# Designing a minibinder against MntR

The target is the transcriptional regulator MntR.

Target sequence: MIHESGEDYLETILLLQNETGSVRSIDIARKLGYTKASISRAMSILKKSEYIVIDGEGQIILTEKGLHKAKDVYERHQLITTYLVSALGVSMETASEDACRIEHVISEESFEKIKKYVNSL

Starting binder sequence: GLAGLSPEERAAAEKAAKEEFVRRMFEYQDRNGSIVLQIKSKTATKEEKEEFFAGMEQILADYKAALAN

Modelled complex:
């Protein structure tokens, strides 16, 4: 189990991997505007929890567990944003910003109801 | 628009419009993952945010237009 910041890092690794094909700690630091020390600590925690491995060249690679978690969190972001806009009429910017917070803390029950609403019809 | 459709045709069209809206919302965010990250981390410029959200707002506007009438 990882904190909200760990989920954000997994999501970042996923999206950077999709964009460039490889991810190193410097790429994350540059994208997020965080210090090298913060990134190093976060990667150590994710590695210890088996969400990532780091190869001999310093490339950060999502494990199967890490990929699954990253995809789940990112899907939550997309679904919650879409829900807030389509169901509740929230402005697009507000919906995206709220989704960034909600995606980490929402219960599975509430999220499944949101997913059903967005995907059903 | 939905003008002139039977109730069954209207329901199918509404469903299709919603499916297209959801597909475009996901595709747009996937295609713009770098700016999504910069928005989450508050490193995006005002101009970058405005451009990104304008694209998302257009997707919503298209959906609303498909449901009009």
């Amino acid at each position: 189990m990882i904190h909200e910041s760990g989920e954000d890092y997994l999501e970042t690794i996923l999206l950077l991997q999709n964009e460039t094909g490889s991810v190193r700690s410097i790429d994350i630091a540059r994208k997020l505007g965080y210090t090298k020390a913060s990134i190093s600590r976060a990667m150590s925690i994710l590695k210890k929890s088996e969400y990532i491995v780091i190869d001999g060249e310093g490339q950060i690679i999502l494990t199967e567990k890490g990929l699954h978690k990253a995809k789940d969190v990112y899907e939550r972001h997309q679904l919650i944003t879409t829900y807030l806009v389509s169901a509740l009429g929230v402005s697009m910017e507000t919906a995206s910003e709220d989704a960034c917070r909600i995606e980490h803390v929402i219960s599975e029950e509430s999220f499944e109801k949101i997913k059903k609403y967005v995907n059903s019809l | 628009g939905l003008a002139g459709l039977s109730p069954e045709e209207r329901a199918a069209a509404e469903k299709a419009a919603k499916e297209e809206f959801v597909r475009r919302m996901f595709e747009y965010q996937d295609r713009n993952g770098s700016i999504v990250l910069q928005i989450k981390s508050k490193t995006a410029t005002k101009e970058e945010k405005e451009e990104f959200f304008a694209g998302m707002e257009q997707i919503l506007a298209d959906y609303k237009a498909a449901l009009a009438n």

Every structure and every change in binding described here is a computed prediction, and none has been measured.

## The binder's first and second helices

Trial 1. The binder's K18 hydrogen-bonds to the backbone of target Y117 and rests against V118 and L121, while its L37 lies among target T12, L15, L16 and K31. Is K18→E + L37→W predicted to weaken or strengthen the association?

Result: It weakens it greatly, and the starting design remains the current lead. The binder can no longer be placed reliably on the target. Either the charge reversal or the bulky tryptophan could be responsible.

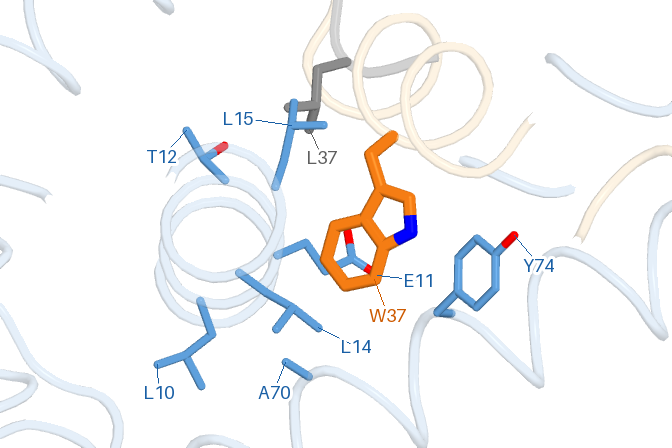
L37→W with target residues including E11, T12, L15 and Y74, showing the old side chain in gray, the new one in orange and the target's residues in blue. The close-ups each come from a single predicted structure, whose polar contacts are dashed; the description keeps to bonds found in a majority of the models.

Trial 2. The binder's V22, in helix 1, sits against target V118. Does V22→A raise predicted binding?

Result: It lowers it, so valine stays. No dependable bound arrangement emerges. Alanine is probably too short to maintain this nonpolar contact.

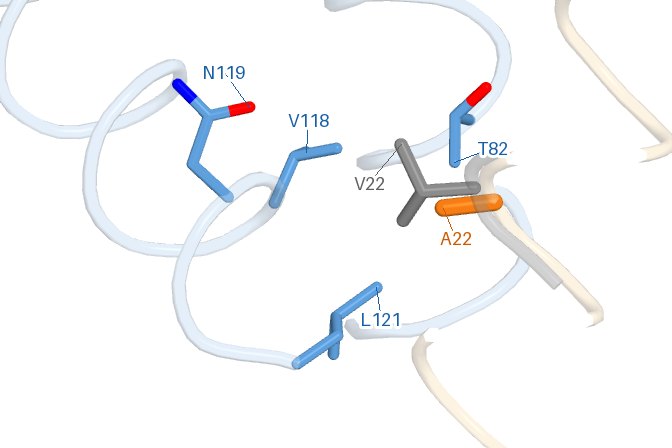
V22→A with target T82, V118, N119 and L121.

Trial 3. One turn along, the binder's F26 leans on target Q78 and L79, and its backbone hydrogen-bonds to Q78. Is F26→K expected to be harmful or helpful?

Result: Helpful, apparently, and this variant becomes the current lead. Lysine keeps the backbone bond but gives up the ring's packing. The site may prefer a flexible, polar side chain, though no new contact explains the gain.

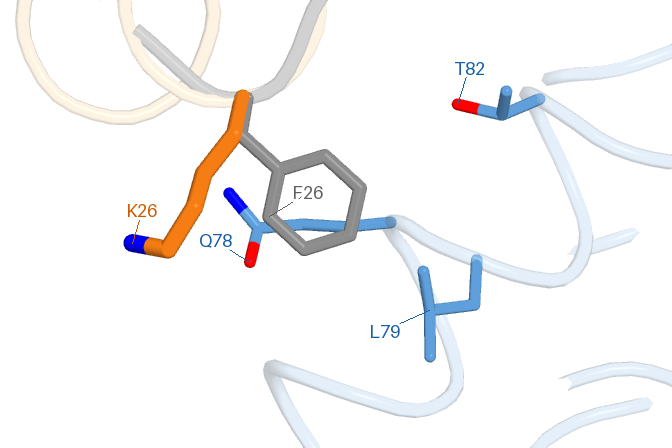
F26→K with target Q78, L79 and T82.

Trial 4. In helix 2, the binder's S34 hydrogen-bonds to target K31. Is S34→A a favourable change in the model?

Result: No, it is unfavourable and is dropped. Alanine only grazes target E19 and K31, and binder K26 loses its backbone bond to target Q78. Removing the hydroxyl seems to cost a hydrogen bond without supplying useful packing in exchange.

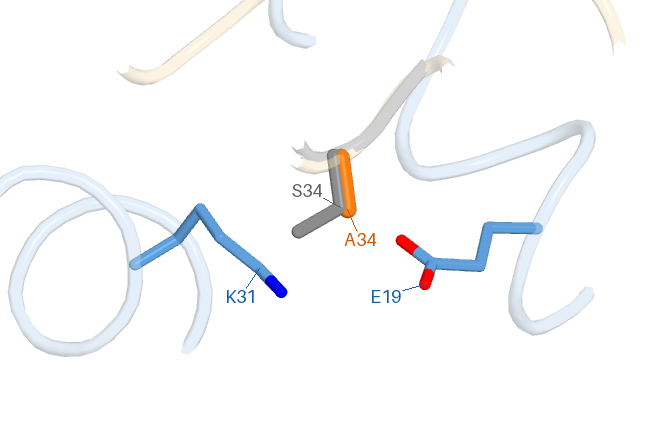
S34→A with target E19 and K31.

## Charged and nonpolar contacts across the helices

Trial 5. The binder's K40 forms salt bridges with target E11 and E103 and touches C100. In helix 3, its E57 lies against target M92 and hydrogen-bonds to that residue's backbone. Is K40→R + E57→Q predicted to bind better than the current lead?

Result: No, it is poorer, and neither substitution is kept. Arginine retains the salt bridges and adds target D8, but glutamine scarcely reaches M92, and binder T43 loses its bond to the backbone of target K31. These losses may outweigh the added salt bridge, although the two substitutions cannot be judged separately.

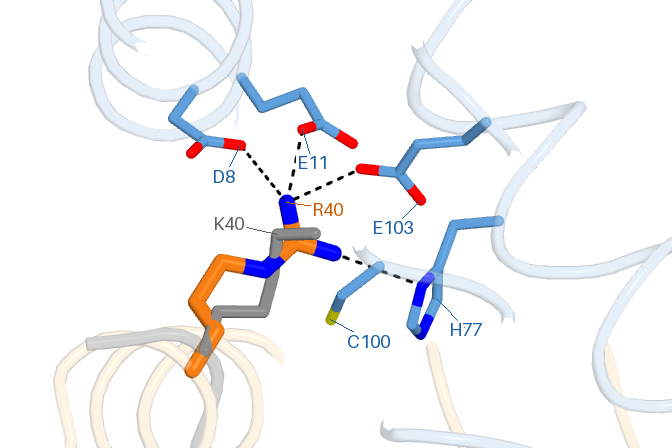
K40→R with target D8, E11, H77, C100 and E103.

Trial 6. Back in helix 1, the binder's V22 still meets target V118. Does V22→I weaken or strengthen the modelled association?

Result: It weakens it, and valine stays. Isoleucine still touches V118, but binder F21 loses contact with target S86. Since a smaller and a larger residue both do worse, the space probably fits valine closely.

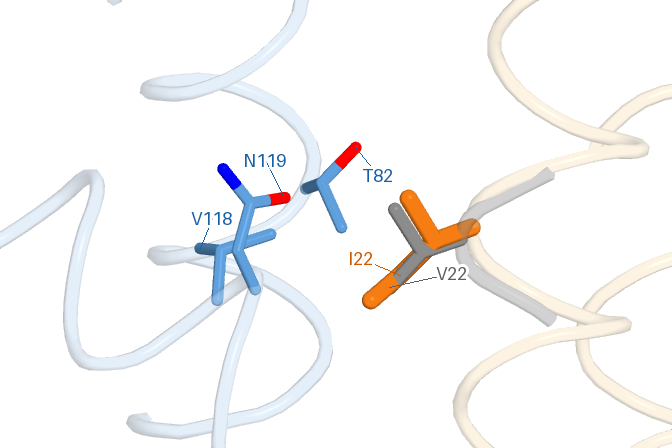
V22→I with target T82, V118 and N119.

Trial 7. The binder's E19, in helix 1, has no lasting contact with the target, and its G33, in the loop before helix 2, just brushes target L15. Does E19→R + G33→P raise predicted binding?

Result: It does, and both enter the current lead. Arginine reaches target L121, proline settles against target L15 and E19, and binder S34 gains a hydrogen bond to target E19. Proline may also stiffen the loop in a useful shape, but the credit belongs to the pair.

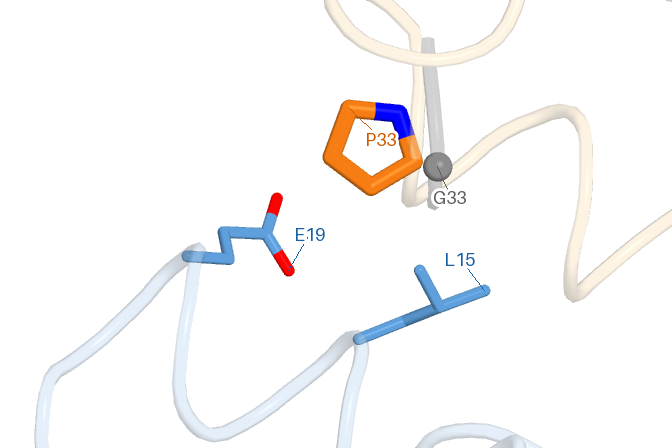
G33→P with target L15 and E19.

Trial 8. The binder's L60, in helix 3, touches both V85 and M92 of the target. Is L60→V predicted to be harmful or helpful?

Result: Very harmful, apparently, so leucine stays. Valine keeps V85 but loses M92, and binder Q29 loses its backbone bond to target Y74. This nonpolar patch seems to need leucine's longer reach.

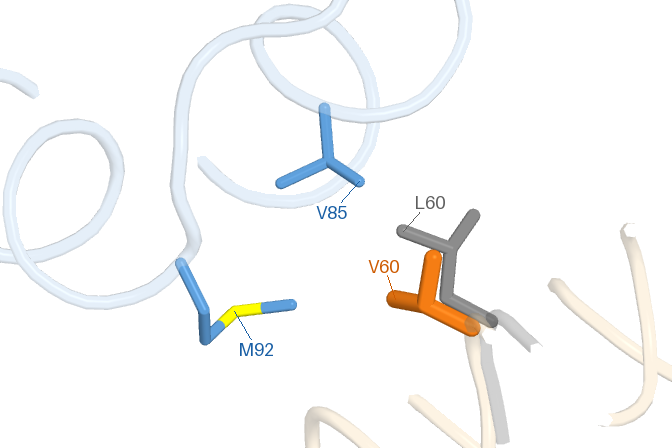
L60→V with target V85 and M92.

Trial 9. The binder's S41, in helix 2, rests against target L32. Is S41→D expected to favour binding?

Result: No, it is unfavourable and is set aside. Aspartate keeps the L32 contact and even adds a hydrogen bond to target Y34. Stripping water from a charged group beside a leucine may cost more than that bond returns.

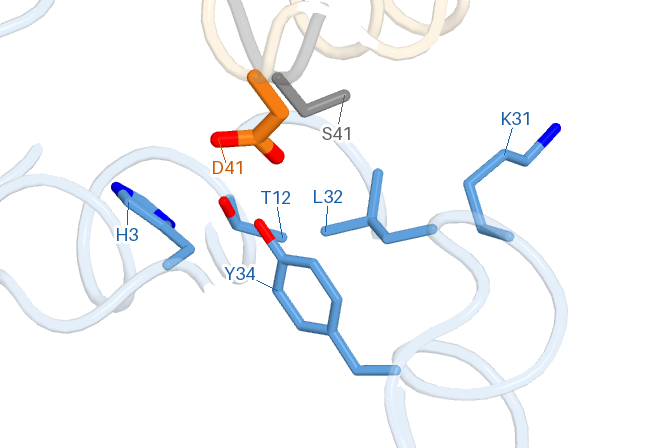
S41→D with target H3, T12, K31, L32 and Y34.

## The surfaces around target Q78 and K31

Trial 10. The binder's K26 is linked to target Q78 by a backbone hydrogen bond. Is the K26→L version a better binder than the current lead in the model?

Result: No, it is far poorer, and lysine stays. The prediction settles on no trustworthy complex. Lysine has now outperformed both phenylalanine and leucine, which suggests a preference for polarity or positive charge, though the contacts do not show why.

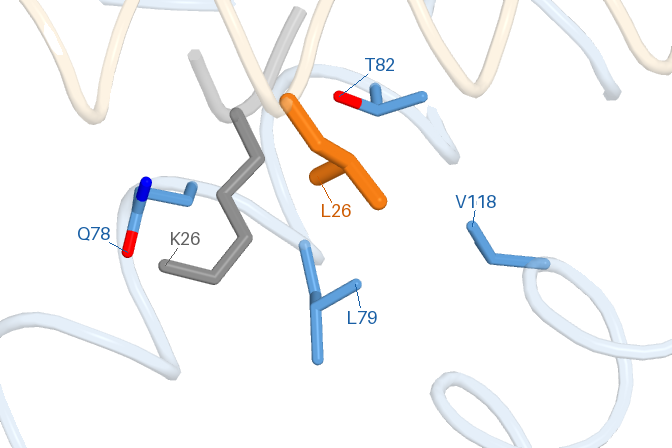
K26→L with target Q78, L79, T82 and V118.

Trial 11. The binder's K26 still has that backbone bond, and its S34 hydrogen-bonds to target E19 and K31. Is K26→F + S34→H predicted to weaken or strengthen the association?

Result: It weakens it, and both are discarded. Phenylalanine regains its packing with target Q78 and L79, while histidine touches target E19 without serine's hydrogen bonds. Binder V22 gains target L121, and binder S41 loses target L32. Undoing the gain of trial 3 could explain the decline, so histidine's share is uncertain.

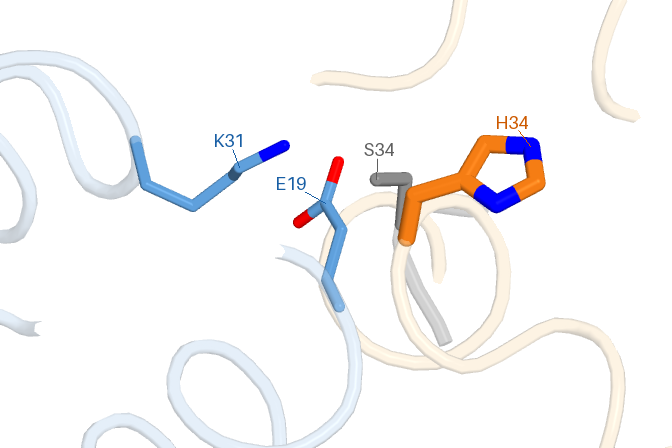
S34→H with target E19 and K31.

Trial 12. The binder's S34 therefore keeps its hydrogen bonds to target E19 and K31. Does S34→F raise computed binding?

Result: It does, and this variant becomes the current lead. The ring gives up those bonds and lies against target L15, L16 and K31. Binder L37 shifts from target L15 toward D8 and E11, and binder V36 gains target H77, while binder Q29 and D30 lose backbone bonds to target Y74. Covering the target's leucines is probably worth more than the polar contacts surrendered.

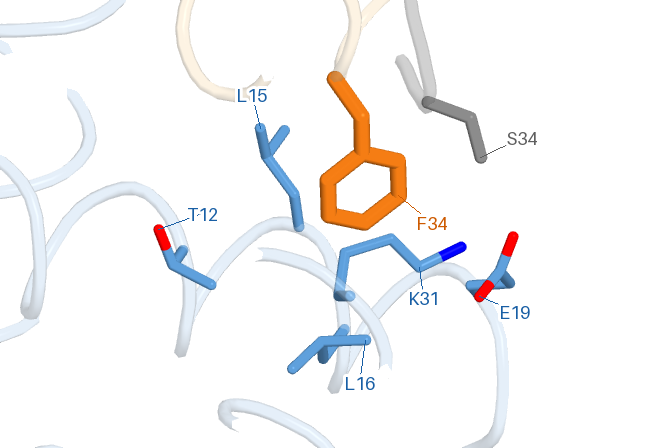
S34→F with target T12, L15, L16, E19 and K31.

Trial 13. The binder's F34 now covers target L15, L16 and K31, while its I39, also in helix 2, makes no consistent target contact. Is F34→H + I39→P expected to be harmful or helpful?

Result: Very harmful, apparently, and neither is kept. Proline touches target E97 and C100, but histidine only skims target L15, E19 and K31. Binder L37 loses target D8 and T12, and binder Q38 loses its bond to the backbone of target K31. Lost ring packing and a helix distorted by proline are both plausible causes.

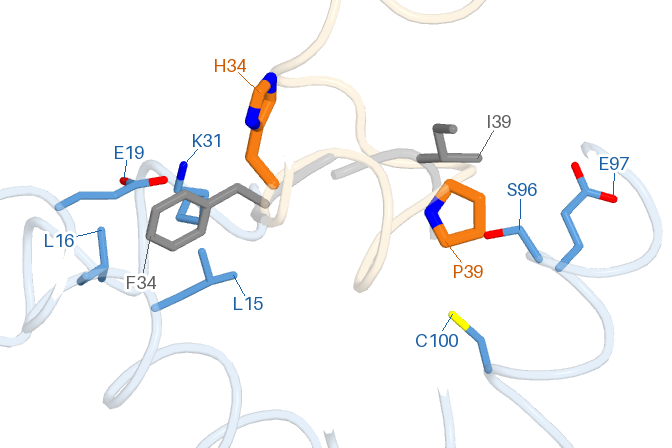
F34→H + I39→P with target L15, L16, E19, K31, S96, E97 and C100.

## Contacts along helices 1 and 2

Trial 14. The binder's K15, in helix 1, touches L121 at the end of the target chain. Is K15→R a favourable change in the prediction?

Result: It is about neutral, and the current lead keeps lysine. Arginine makes the same contact, so either long, positive side chain appears to serve.

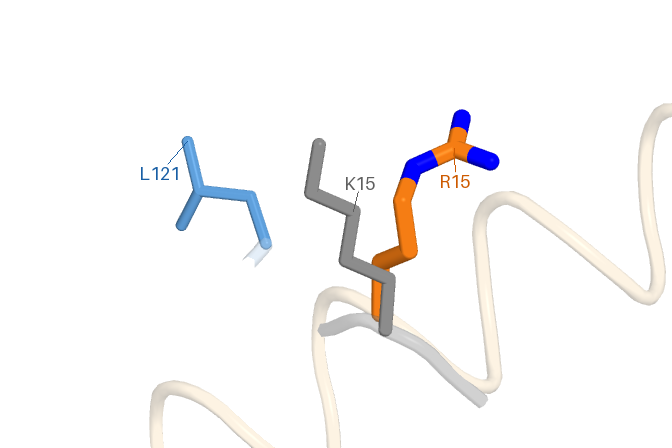
K15→R with target L121.

Trial 15. The binder's Q38, in helix 2, hydrogen-bonds to the backbone of target K31. Is the Q38→L version predicted to bind better than the current lead?

Result: No, it is far poorer, so glutamine stays. Leucine touches K31 but has no polar group for the bond. Binder K40 trades its salt bridge with target E4 for bridges with E11 and E103, binder L37 loses target D8, and binder K49 loses its salt bridge with target E93. Glutamine's bond probably helps hold helix 2 in position.

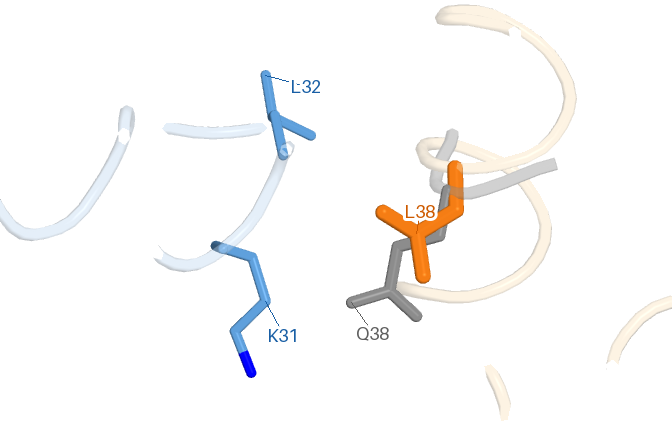
Q38→L with target K31 and L32.

Trial 16. The binder's F34 lies against target L15, L16 and K31. Does F34→H, on its own, weaken or strengthen the modelled association?

Result: It weakens it greatly and is dropped. Histidine hydrogen-bonds to target E19 and K31 but leaves both leucines, and binder V36 loses target H77. A polar ring seems a poor replacement for a nonpolar one here. This substitution could account for the decline in trial 13 without the proline.

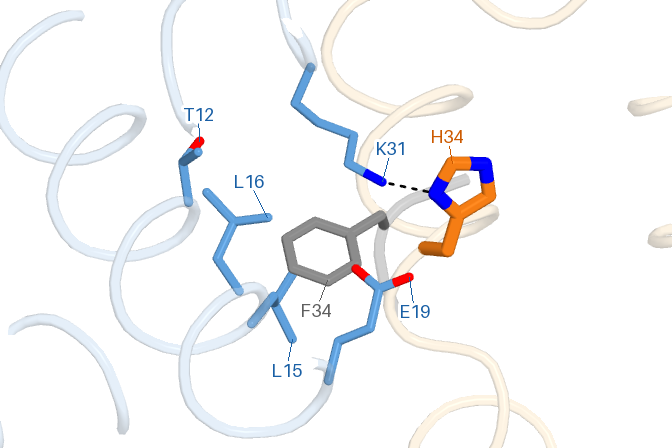
F34→H with target T12, L15, L16, E19 and K31.

Trial 17. The binder's F34 has the same partners as before, target L15, L16 and K31. Does F34→Q raise predicted binding?

Result: It lowers it sharply, and phenylalanine stays. Glutamine touches only K31, while binder V36 loses target H77 and binder Q38 loses its bond to the target backbone. As with histidine, the likely cost is the missing nonpolar contact with the leucines.

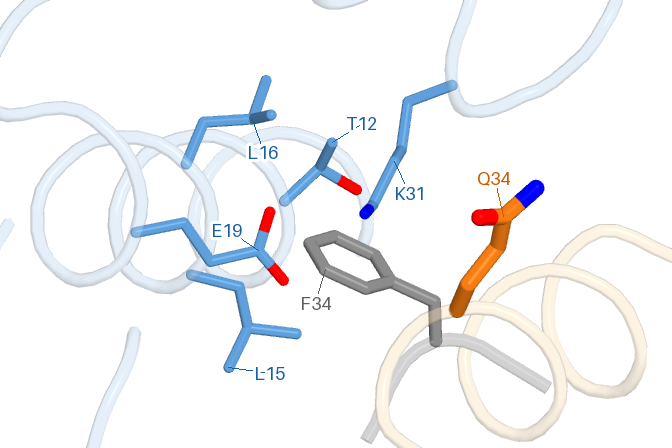
F34→Q with target T12, L15, L16, E19 and K31.

Trial 18. The binder's F21, in helix 1, rests against target T82. Is F21→L predicted to be harmful or helpful?

Result: Harmful, apparently, and it is not kept. Leucine touches target S86 instead, binder K18 also gains S86, and binder V22 moves from target V118 to T82. The larger ring may be what keeps helix 1 properly seated.

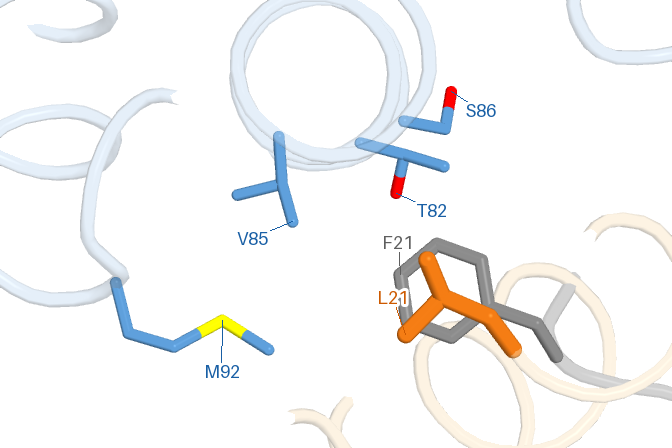
F21→L with target T82, V85, S86 and M92.

## What MntR wants from a binder

The best design overall comes from trial 12 and carries E19→R + F26→K + G33→P + S34→F. It ranks far above the start in predicted binding, and its interface is modelled with confidence.

Final binder sequence: GLAGLSPEERAAAEKAAKREFVRRMKEYQDRNPFIVLQIKSKTATKEEKEEFFAGMEQILADYKAALAN

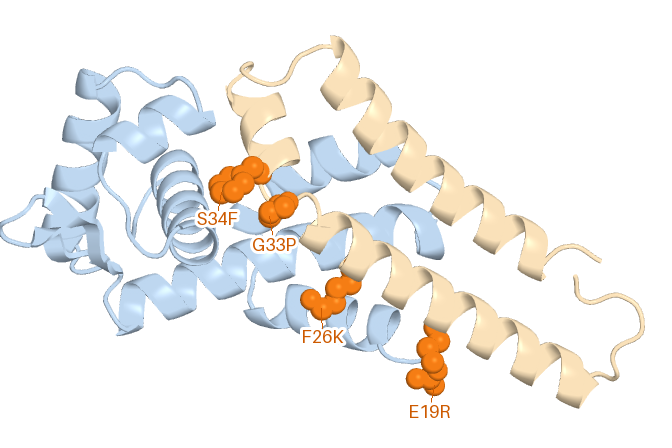
The whole final complex, with the target in pale blue, the binder in pale orange and the side chains that differ from the start as orange spheres.

The predictions favour well-fitted nonpolar side chains on each helix of the binder. Helix 1 wants phenylalanine at 21 against target T82 and valine at 22 against target V118. Helix 2 wants phenylalanine at 34 over target L15, L16 and K31. Helix 3 wants leucine at 60, spanning target V85 and M92, with binder M25, F53 and M56 also gathered around M92.

Among polar positions, the predictions favour glutamine at 38 for its bond to the backbone of target K31, and serine over aspartate at 41. Lysine is preferred at 26, although it has no steady contact in the final complex, and position 15 accepts lysine or arginine. Binder R19 and P33 are supported only as a pair, and of these only the proline still touches the target. Binder K18, L37, K40 and E57 also carry contacts, but they are changed only in pairs, so their individual requirements remain open.

The predictions argue against shrinking binder positions 21 or 60, resizing 22, putting polar groups in place of the ring at 34, and placing leucine at 26 or 38. An added hydrogen bond or salt bridge is not enough reason to keep a substitution, since several variants gain one and are still predicted to bind less well.